Q: The target is an ECF-subfamily RNA polymerase sigma-70 factor from Verrucomicrobiota.

Target sequence: MEATHDHGTWKHWLEAHGPKLLLCARQWTRSLADAEDVVQEAFVRYWRHQRHLPGDPQALLITSIRRAALDHARRHARRTAREEKADGGLEEREYTFEPQPGEDADRRHEIEAALQRLPAGQREVLVLKIWNELTFEQIGETLEIPPNTAASRYRYALAALRKELKPACHG

Starting nanobody, numbered sequentially along its chain: EVQLVESGGGQVETGGSLRLSCQASGSDISTYIMAWFRQRPGKEREFVATIFPTGRFTTYGSSVKGRFTISRDNAKSTVYLQMNSLKPEDTAVYYCYASGVFGPSWGQGTQVTVSS

Co-folded model of the target and the binder:
């Protein structure tokens, strides 16, 4: 069955914003493949039902990604329970992009490794705030937590990153 | 920073085929969305094809759908564009494009010329 289709300008937008959406989806999925599925599902829903609405497309897509990711997790948990044991499902999974070597990429490796060491709740808030540029109120709505809790998790995440990523001139 | 080098361009007759390659270095592209764009003479750069990190999702511009196939080999840090049933209007400079969390990168381009 042909699944390929052309939705006009969404391809351009998805190229520019897709990596950040995938990073977000990886906080809530077990694999990069699952993250791709939930991003694609969320974007199809956005394009069909929400693209004409005013407001920030990023925030709408993130909400849809969260819902799709939770649905994927529930489907996998039902399959795992039937099969006794499979790794994953209810546990946090590895953070989702590989560090790359290179002169300027050394700092990126350090950031990626430090992100992997954060508690999942702090990491997801950091990803939503920095890469997806949501407000703490939007993060609170997405994660169903108080905005003050999101702000607190963000502060702790930044403090932990600062300790691990000290500037070169720090004595 | 990822560096992209395209190859495989050249001259081919109408109806022929070419396979473009894009070698990435400096970074592992396994989490990047990769794409091909092209710039035809006198035209703005236009989208050709996109492929998601695992290779499971691809999309194509309407003018190339059914004739071009994008693929990737993450182990070799390489992205490909198989171009079949080439037409004179496919004559363009083809650019590899990598989109990652820290921003996009472009290749320098490779010329494809399709003669009638």
């Amino acid at each position: 069955m042909e699944a390929t289709h052309d939705h006009g300008t969404w391809k351009h937008w998805l190229e520019a914003h897709g990596p950040k959406l995938l990073l977000c989806a990886r906080q809530w999925t077990r694999s990069l493949a699952d993250a791709e599925d939930v991003v694609q599902e969320a974007f199809v829903r956005y394009w069909r039902h929400q693209r004409h609405l005013p407001g920030d497309p990023q925030a709408l897509l993130i909400t849809s990604i969260r819902r799709a990711a939770l649905d994927h997790a529930r489907r996998h948990a039902r399959r795992t329970a039937r099969e006794e044991k499979a790794d994953g499902g209810l546990e946090e999974r590895e953070y989702t992009f590989e560090p790359q070597p290179g002169e300027d990429a050394d700092r990126r490796h350090e950031i990626e490794a430090a992100l992997q060491r954060l508690p999942a709740g702090q990491r997801e808030v950091l990803v939503l705030k920095i890469w997806n540029e949501l407000t703490f109120e939007q993060i609170g709505e997405t994660l169903e937590i108080p905005p003050n809790t999101a702000a607190s998790r963000y502060r702790y995440a930044l403090a932990a990153l600062r300790k691990e990523l000290k500037p070169a001139c720090h004595g | 920073e990822v560096q992209l080098v395209e190859s495989g361009g050249g001259q081919v007759e109408t109806g022929g085929s070419l396979r473009l390659s894009c070698q990435a270095s400096g970074s592992d592209i396994s989490t990047y969305i990769m794409a091909w764009f092209r710039q035809r003479p006198g035209k703005e750069r236009e989208f050709v094809a996109t492929i998601f990190p695992t290779g499971r999702f691809t999309t194509y511009g309407s003018s190339v759908k059914g004739r071009f196939t994008i693929s990737r080999d993450n182990a070799k840090s390489t992205v490909y564009l198989q171009m079949n049933s080439l037409k004179p209007e496919d004559t363009a400079v083809y650019y590899c494009y990598a989109s990652g969390v820290f921003g996009p990168s472009w290749g320098q381009g490779t010329q494809v010329t399709v003669s009638s």

A: All structures and binding outcomes here are computed predictions, not measurements.

Q: The first trial makes two replacements in the binder's CDR2, Phe57Pro and Thr59Ile. What happens?

A: Phe57 lies against the target's Glu36, Asp37 and Gln40, and Thr59 against its Lys11. Predicted binding is much weaker, with no reliable pose, so the starting design stays. Proline removes a broad aromatic surface and constrains the backbone, which may explain the loss, but the two replacements cannot be separated.

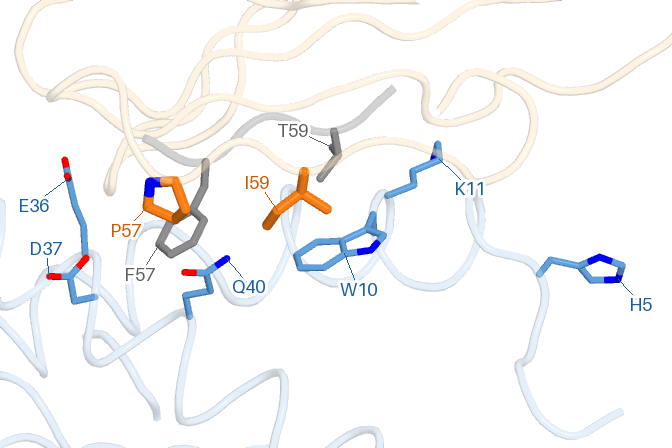
Phe57Pro and Thr59Ile near target Lys11, Glu36, Asp37 and Gln40, with old side chains gray, new ones orange and target residues blue. Each close-up shows one of several predicted models, with close polar atoms joined by dashes; the text counts only contacts that most of the models share.

Q: What about Ser30Tyr, in CDR1?

A: Ser30 only grazes target Leu32 and Glu98. With tyrosine, predicted binding is stronger, and this becomes the best design so far. Tyr30 rests on Leu32, probably covering a hydrophobic surface that serine is too small to bury.

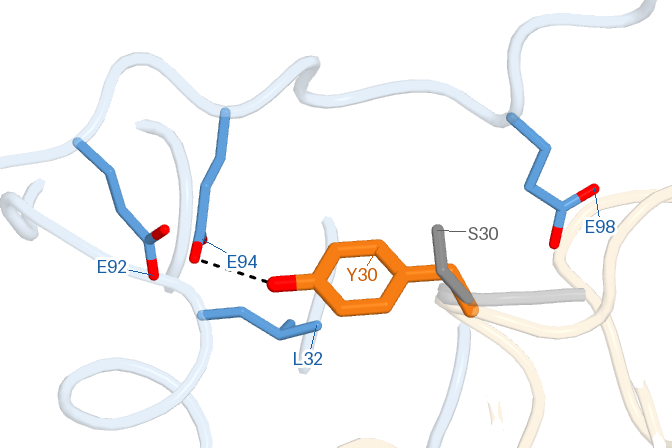
Ser30Tyr with target Leu32, Glu92, Glu94 and Glu98.

Q: And Tyr30Ser together with Arg56Leu in CDR2?

A: Tyr30 contacts target Leu32, while Arg56 forms a salt bridge with target Asp37 and a hydrogen bond to the Ala33 backbone. Predicted binding is greatly reduced, and the pair is dropped. No dependable pose emerges. The loss goes beyond undoing the tyrosine's gain, which suggests that Arg56's polar contacts, impossible for leucine, matter.

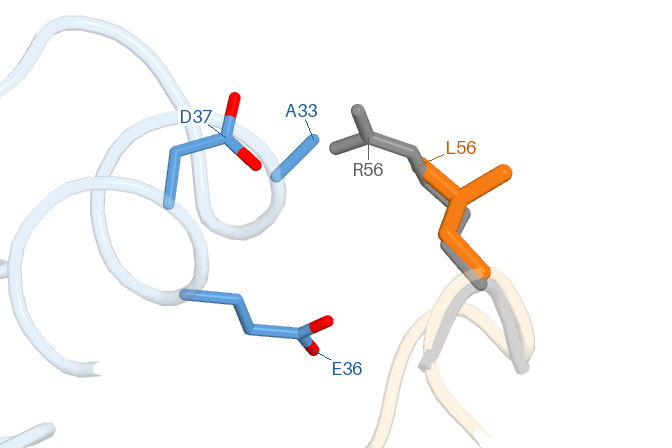
Arg56Leu with target Ala33, Glu36 and Asp37.

Q: How does Pro53Leu fare, also in CDR2?

A: Pro53 nestles against target Leu22, Leu32 and Glu36. Predicted binding is far weaker, so proline stays. The binder can no longer be placed with confidence. Leucine is hydrophobic too, so proline's compact shape or its hold on the loop may be what counts.

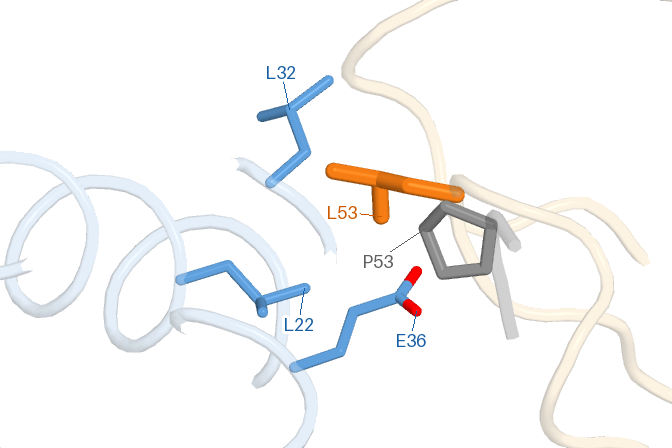
Pro53Leu with target Leu22, Leu32 and Glu36.

Q: What does Tyr32Ser do in CDR1?

A: Tyr32 has no lasting contact with the target. Predicted binding is reduced, and the replacement is discarded. Serine makes no steady contact either, but the binder's Tyr30 loses its hold on target Leu32. The Tyr32 ring may help position the loop.

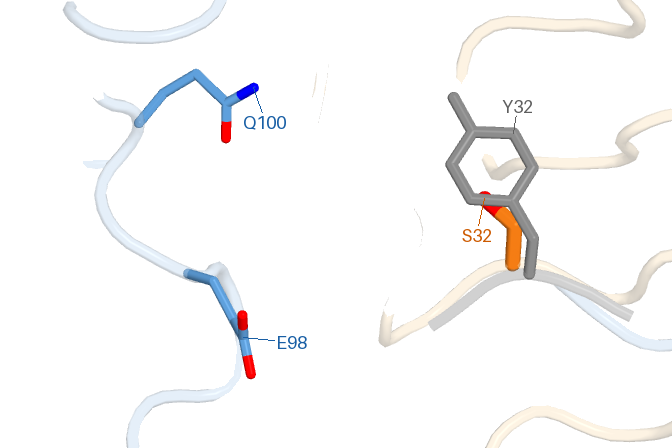
Tyr32Ser with target Glu98 and Gln100.

Q: And Tyr97His, in CDR3?

A: In the best design so far, Tyr97 just brushes target Ala16. Predicted binding is improved, and His97 is carried forward with Tyr30. It hydrogen-bonds to target Glu15, although the binder's Arg56 loses its bond to the Ala33 backbone. The smaller ring plausibly puts a donor where the glutamate can use it.

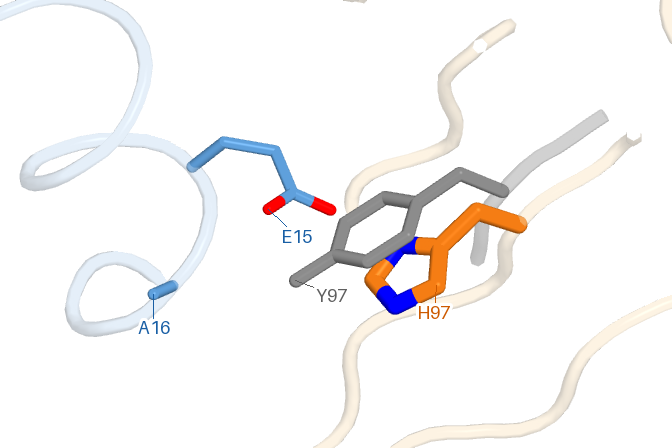
Tyr97His with target Glu15 and Ala16.

Q: What comes of Asp28Ser, in CDR1?

A: Asp28 makes no stable target contact at this stage. Predicted binding is essentially unchanged, so aspartate stays. Ser28 meets target Gln100, and the binder's Phe102 gains contact with target Trp131, but these additions appear to be worth little.

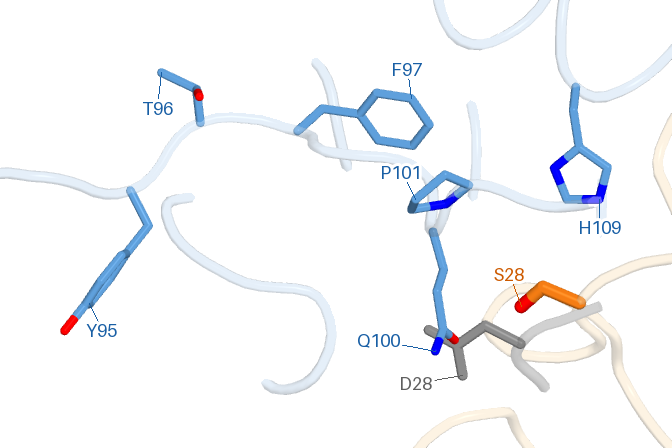
Asp28Ser with target Tyr95, Phe97, Gln100 and Pro101.

Q: Suppose Ile33Leu in CDR1 is combined with Pro53Ala?

A: Ile33 covers target Glu15, Gly18, Pro19 and Leu22, and Pro53 touches Leu22 and Leu32. Predicted binding is much weaker, without a trustworthy pose, and neither replacement is kept. Both preserve nonpolar character, so the patch around Leu22 seems sensitive to shape, though either could be responsible.

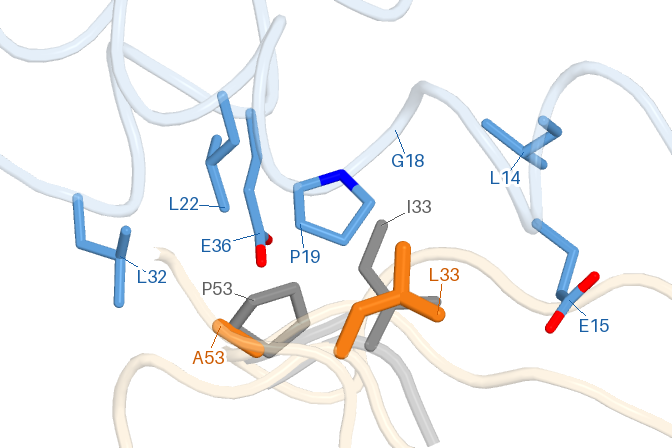
Ile33Leu and Pro53Ala with target Glu15, Gly18, Pro19, Leu22 and Leu32.

Q: What about His97Tyr with Phe102Leu, both in CDR3?

A: His97 hydrogen-bonds to target Glu15, and Phe102 leans on target Arg108. This pair leaves predicted binding sharply reduced and is set aside. Tyr97 hardly reaches Glu15, Leu102 only skims target Trp131, and the binder's Ala35 loses contact with Glu15. Giving up the hydrogen bond probably costs something, and removing an aromatic ring from beside arginine may add to it.

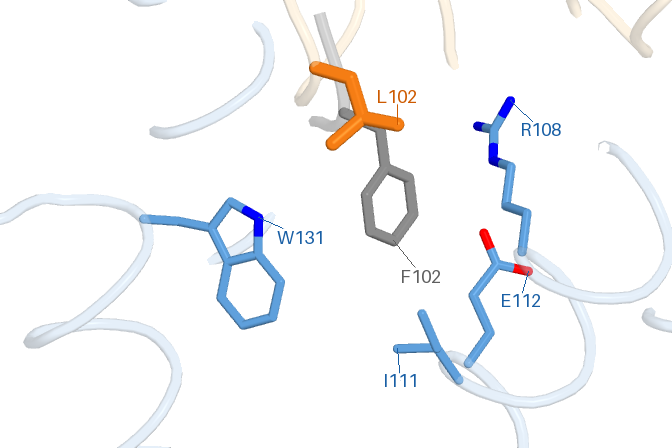
Phe102Leu with target Arg108, Ile111, Glu112 and Trp131.

Q: How does Arg56Asn do on its own?

A: Arg56 pairs with the negative charge of target Asp37. Predicted binding is weaker, so arginine remains. Asn56 makes only glancing contact with target Ala33, Glu36 and Gln40. The binder's Phe52 gains target Val39, but both it and Ile33 lose Leu22, and Thr50 loses Glu15. A short, neutral amide cannot supply the salt bridge, which likely steadies the surrounding packing.

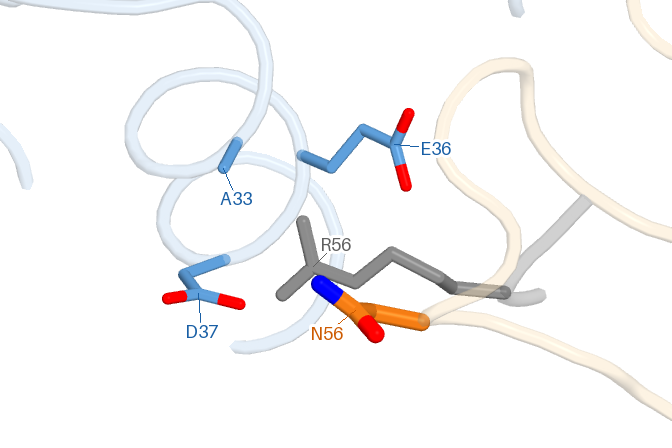
Arg56Asn with target Ala33, Glu36 and Asp37.

Q: And Thr31Phe, in CDR1?

A: Thr31 lightly touches target Arg26 and Leu32. Predicted binding is about the same, and the replacement is not adopted. Phe31 settles against Arg26, Leu32 and Glu98. Perhaps covering charged groups with a nonpolar ring offsets the extra packing.

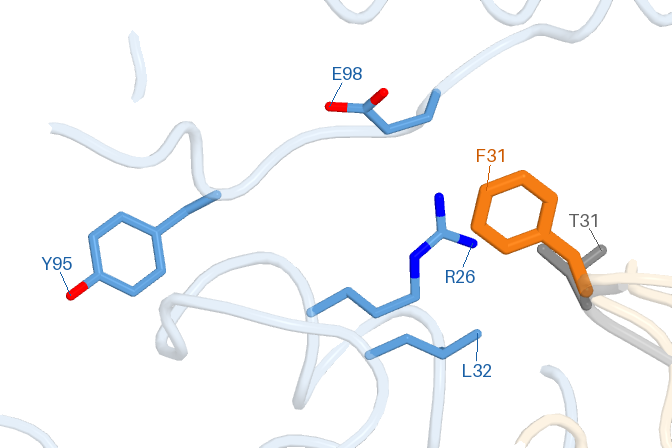
Thr31Phe with target Arg26, Leu32, Tyr95 and Glu98.

Q: What happens with Arg56Tyr plus Gly100Ser in CDR3?

A: Arg56 holds the salt bridge to target Asp37, and Gly100 scarcely meets target Pro19. Predicted binding is reduced, so both are dropped. Tyr56 only brushes target Glu36 and Asp37, as Ser100 does Pro19 and Arg108. The binder's Phe52 and Val101 gain Val39 and Lys20 respectively, while its Ala35 and Thr50 lose Glu15 and its Phe37 loses His12. The missing charge fits the other results at position 56, though Ser100 may contribute.

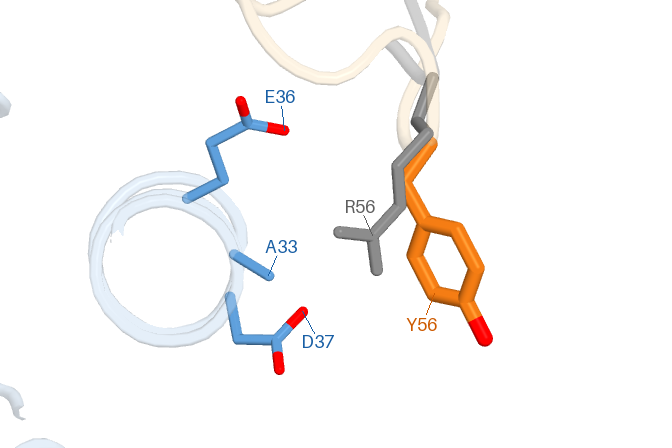
Arg56Tyr with target Ala33, Glu36 and Asp37.

Q: What does Asp28Gly do?

A: Asp28 still has no steady partner on the target. With glycine, predicted binding is effectively unchanged, and the best design so far stands. No contact appears. Together with the serine result, this suggests a tolerant position.

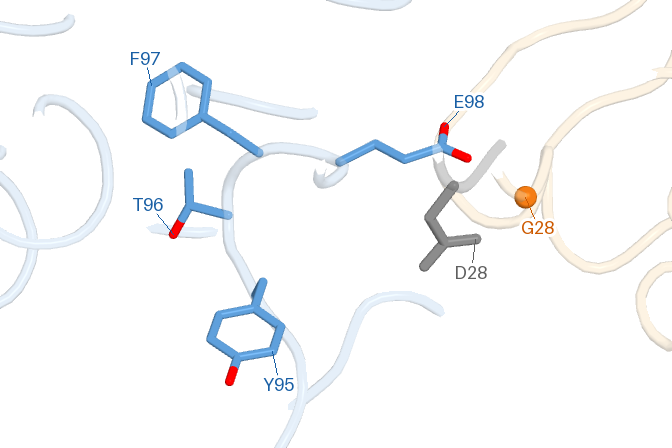
Asp28Gly with target Tyr95, Thr96, Phe97 and Glu98.

Q: And Thr31Arg with Pro104Gly in CDR3?

A: Thr31 grazes target Arg26 and Leu32, while Pro104 makes no consistent contact. Predicted binding is stronger, and both replacements are carried forward. Arg31 lies against target Glu98, and Gly104 finds no steady partner. The binder's Phe52 gains target Val39, and its Ser99 loses Pro19. A positive charge near glutamate may help, as may a freer CDR3 backbone, but neither is tested alone.

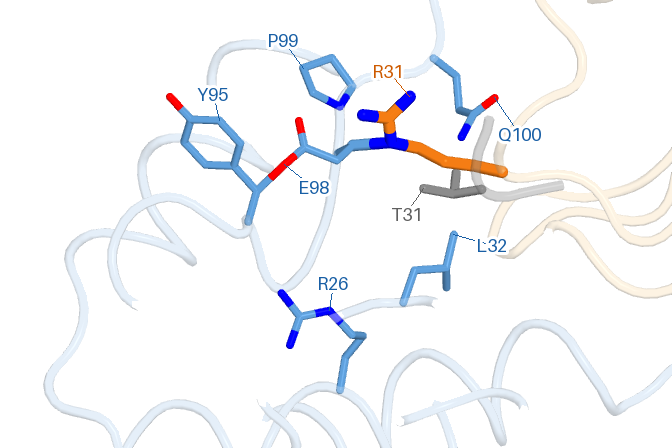
Thr31Arg with target Arg26, Leu32, Glu98 and Gln100.

Q: How about Pro53Trp?

A: Pro53 sits against target Leu22 and Leu32. Predicted binding is greatly reduced, with no convincing pose, so proline is retained. Tryptophan is probably too bulky, and like leucine and alanine it lacks proline's backbone constraint.

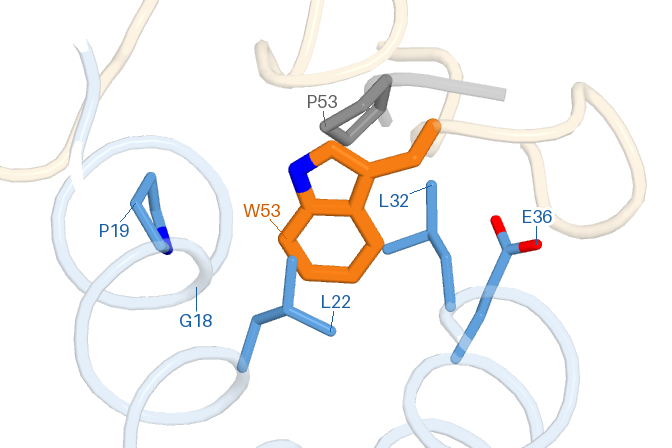
Pro53Trp with target Pro19, Leu22, Leu32 and Glu36.

Q: What follows from Tyr30Ser with Ser99Ala in CDR3?

A: Tyr30 rests on target Leu32, while Ser99 touches target Glu15 and hydrogen-bonds to its backbone. Predicted binding is roughly unchanged, and the pair is not kept. Ser30 hardly reaches Leu32, Ala99 contacts target Pro19, and the binder's Tyr32 gains a hydrogen bond to the backbone of target Pro99. Gains and losses may cancel, so neither replacement is shown to be neutral alone.

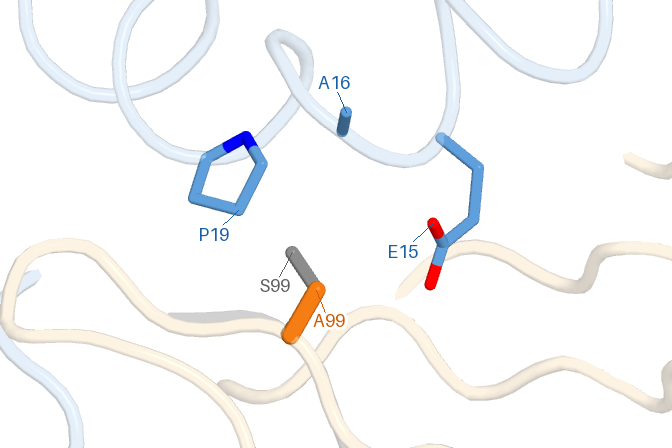
Ser99Ala with target Glu15, Ala16 and Pro19.

Q: And His97Met?

A: His97 supplies a hydrogen bond to target Glu15. Predicted binding is weaker with methionine, so histidine stays. Met97 touches Glu15 without bonding to it, and the binder's Ala35 loses its Glu15 contact. Since tyrosine also does less well here, a well-placed donor seems to matter more than filling space.

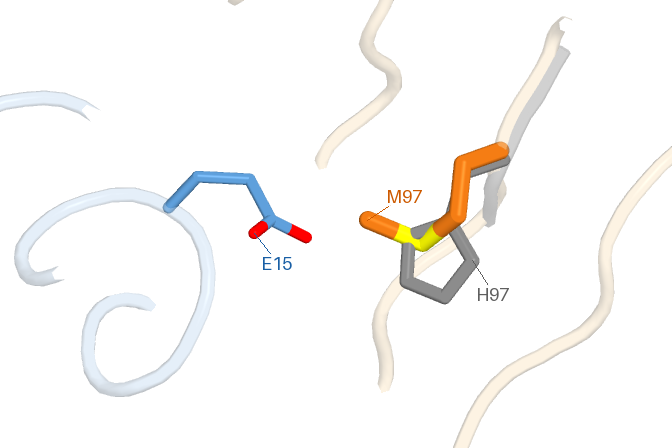
His97Met with target Glu15.

Q: Which design is best overall?

A: The one carrying Ser30Tyr, Thr31Arg, Tyr97His and Pro104Gly. Its predicted binding is much stronger than the starting nanobody's, and its interface is modelled with confidence.

Final sequence: EVQLVESGGGQVETGGSLRLSCQASGSDIYRYIMAWFRQRPGKEREFVATIFPTGRFTTYGSSVKGRFTISRDNAKSTVYLQMNSLKPEDTAVYYCHASGVFGGSWGQGTQVTVSS

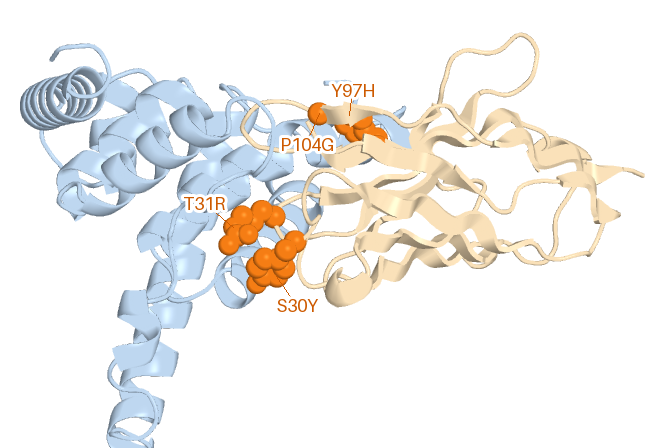
The whole final complex, with the target pale blue, the binder pale orange and side chains that differ from the start as orange spheres.

Q: What does this target want from a binder?

A: The predictions favor closely fitted nonpolar residues on the target's helices, with polar partners for its acidic groups. The binder's Ile33 and Pro53 cover the patch around target Leu22, and Tyr30 adds a ring on Leu32. Position 56 favors arginine for target Asp37, and position 97 histidine for Glu15. Arg31, beside target Glu98, is supported only together with Gly104.

The predictions also favor keeping the binder's aromatic Phe57, against target Leu14, Glu36, Gln40 and Phe43, and Phe102, against target Phe97 and Arg108, though both are changed only in paired replacements. The binder's Thr54 and Tyr60 add modelled hydrogen bonds to Glu36 and Lys11 respectively, and its Phe37, Phe47, Phe52 and Val101 add packing, all untested.

They disfavor replacing Pro53, removing the charge at 56, giving up the hydrogen bond at 97, or shrinking Tyr32 to serine. Position 28 appears to tolerate small residues, and extra contact alone, as with Phe31, need not improve predicted binding.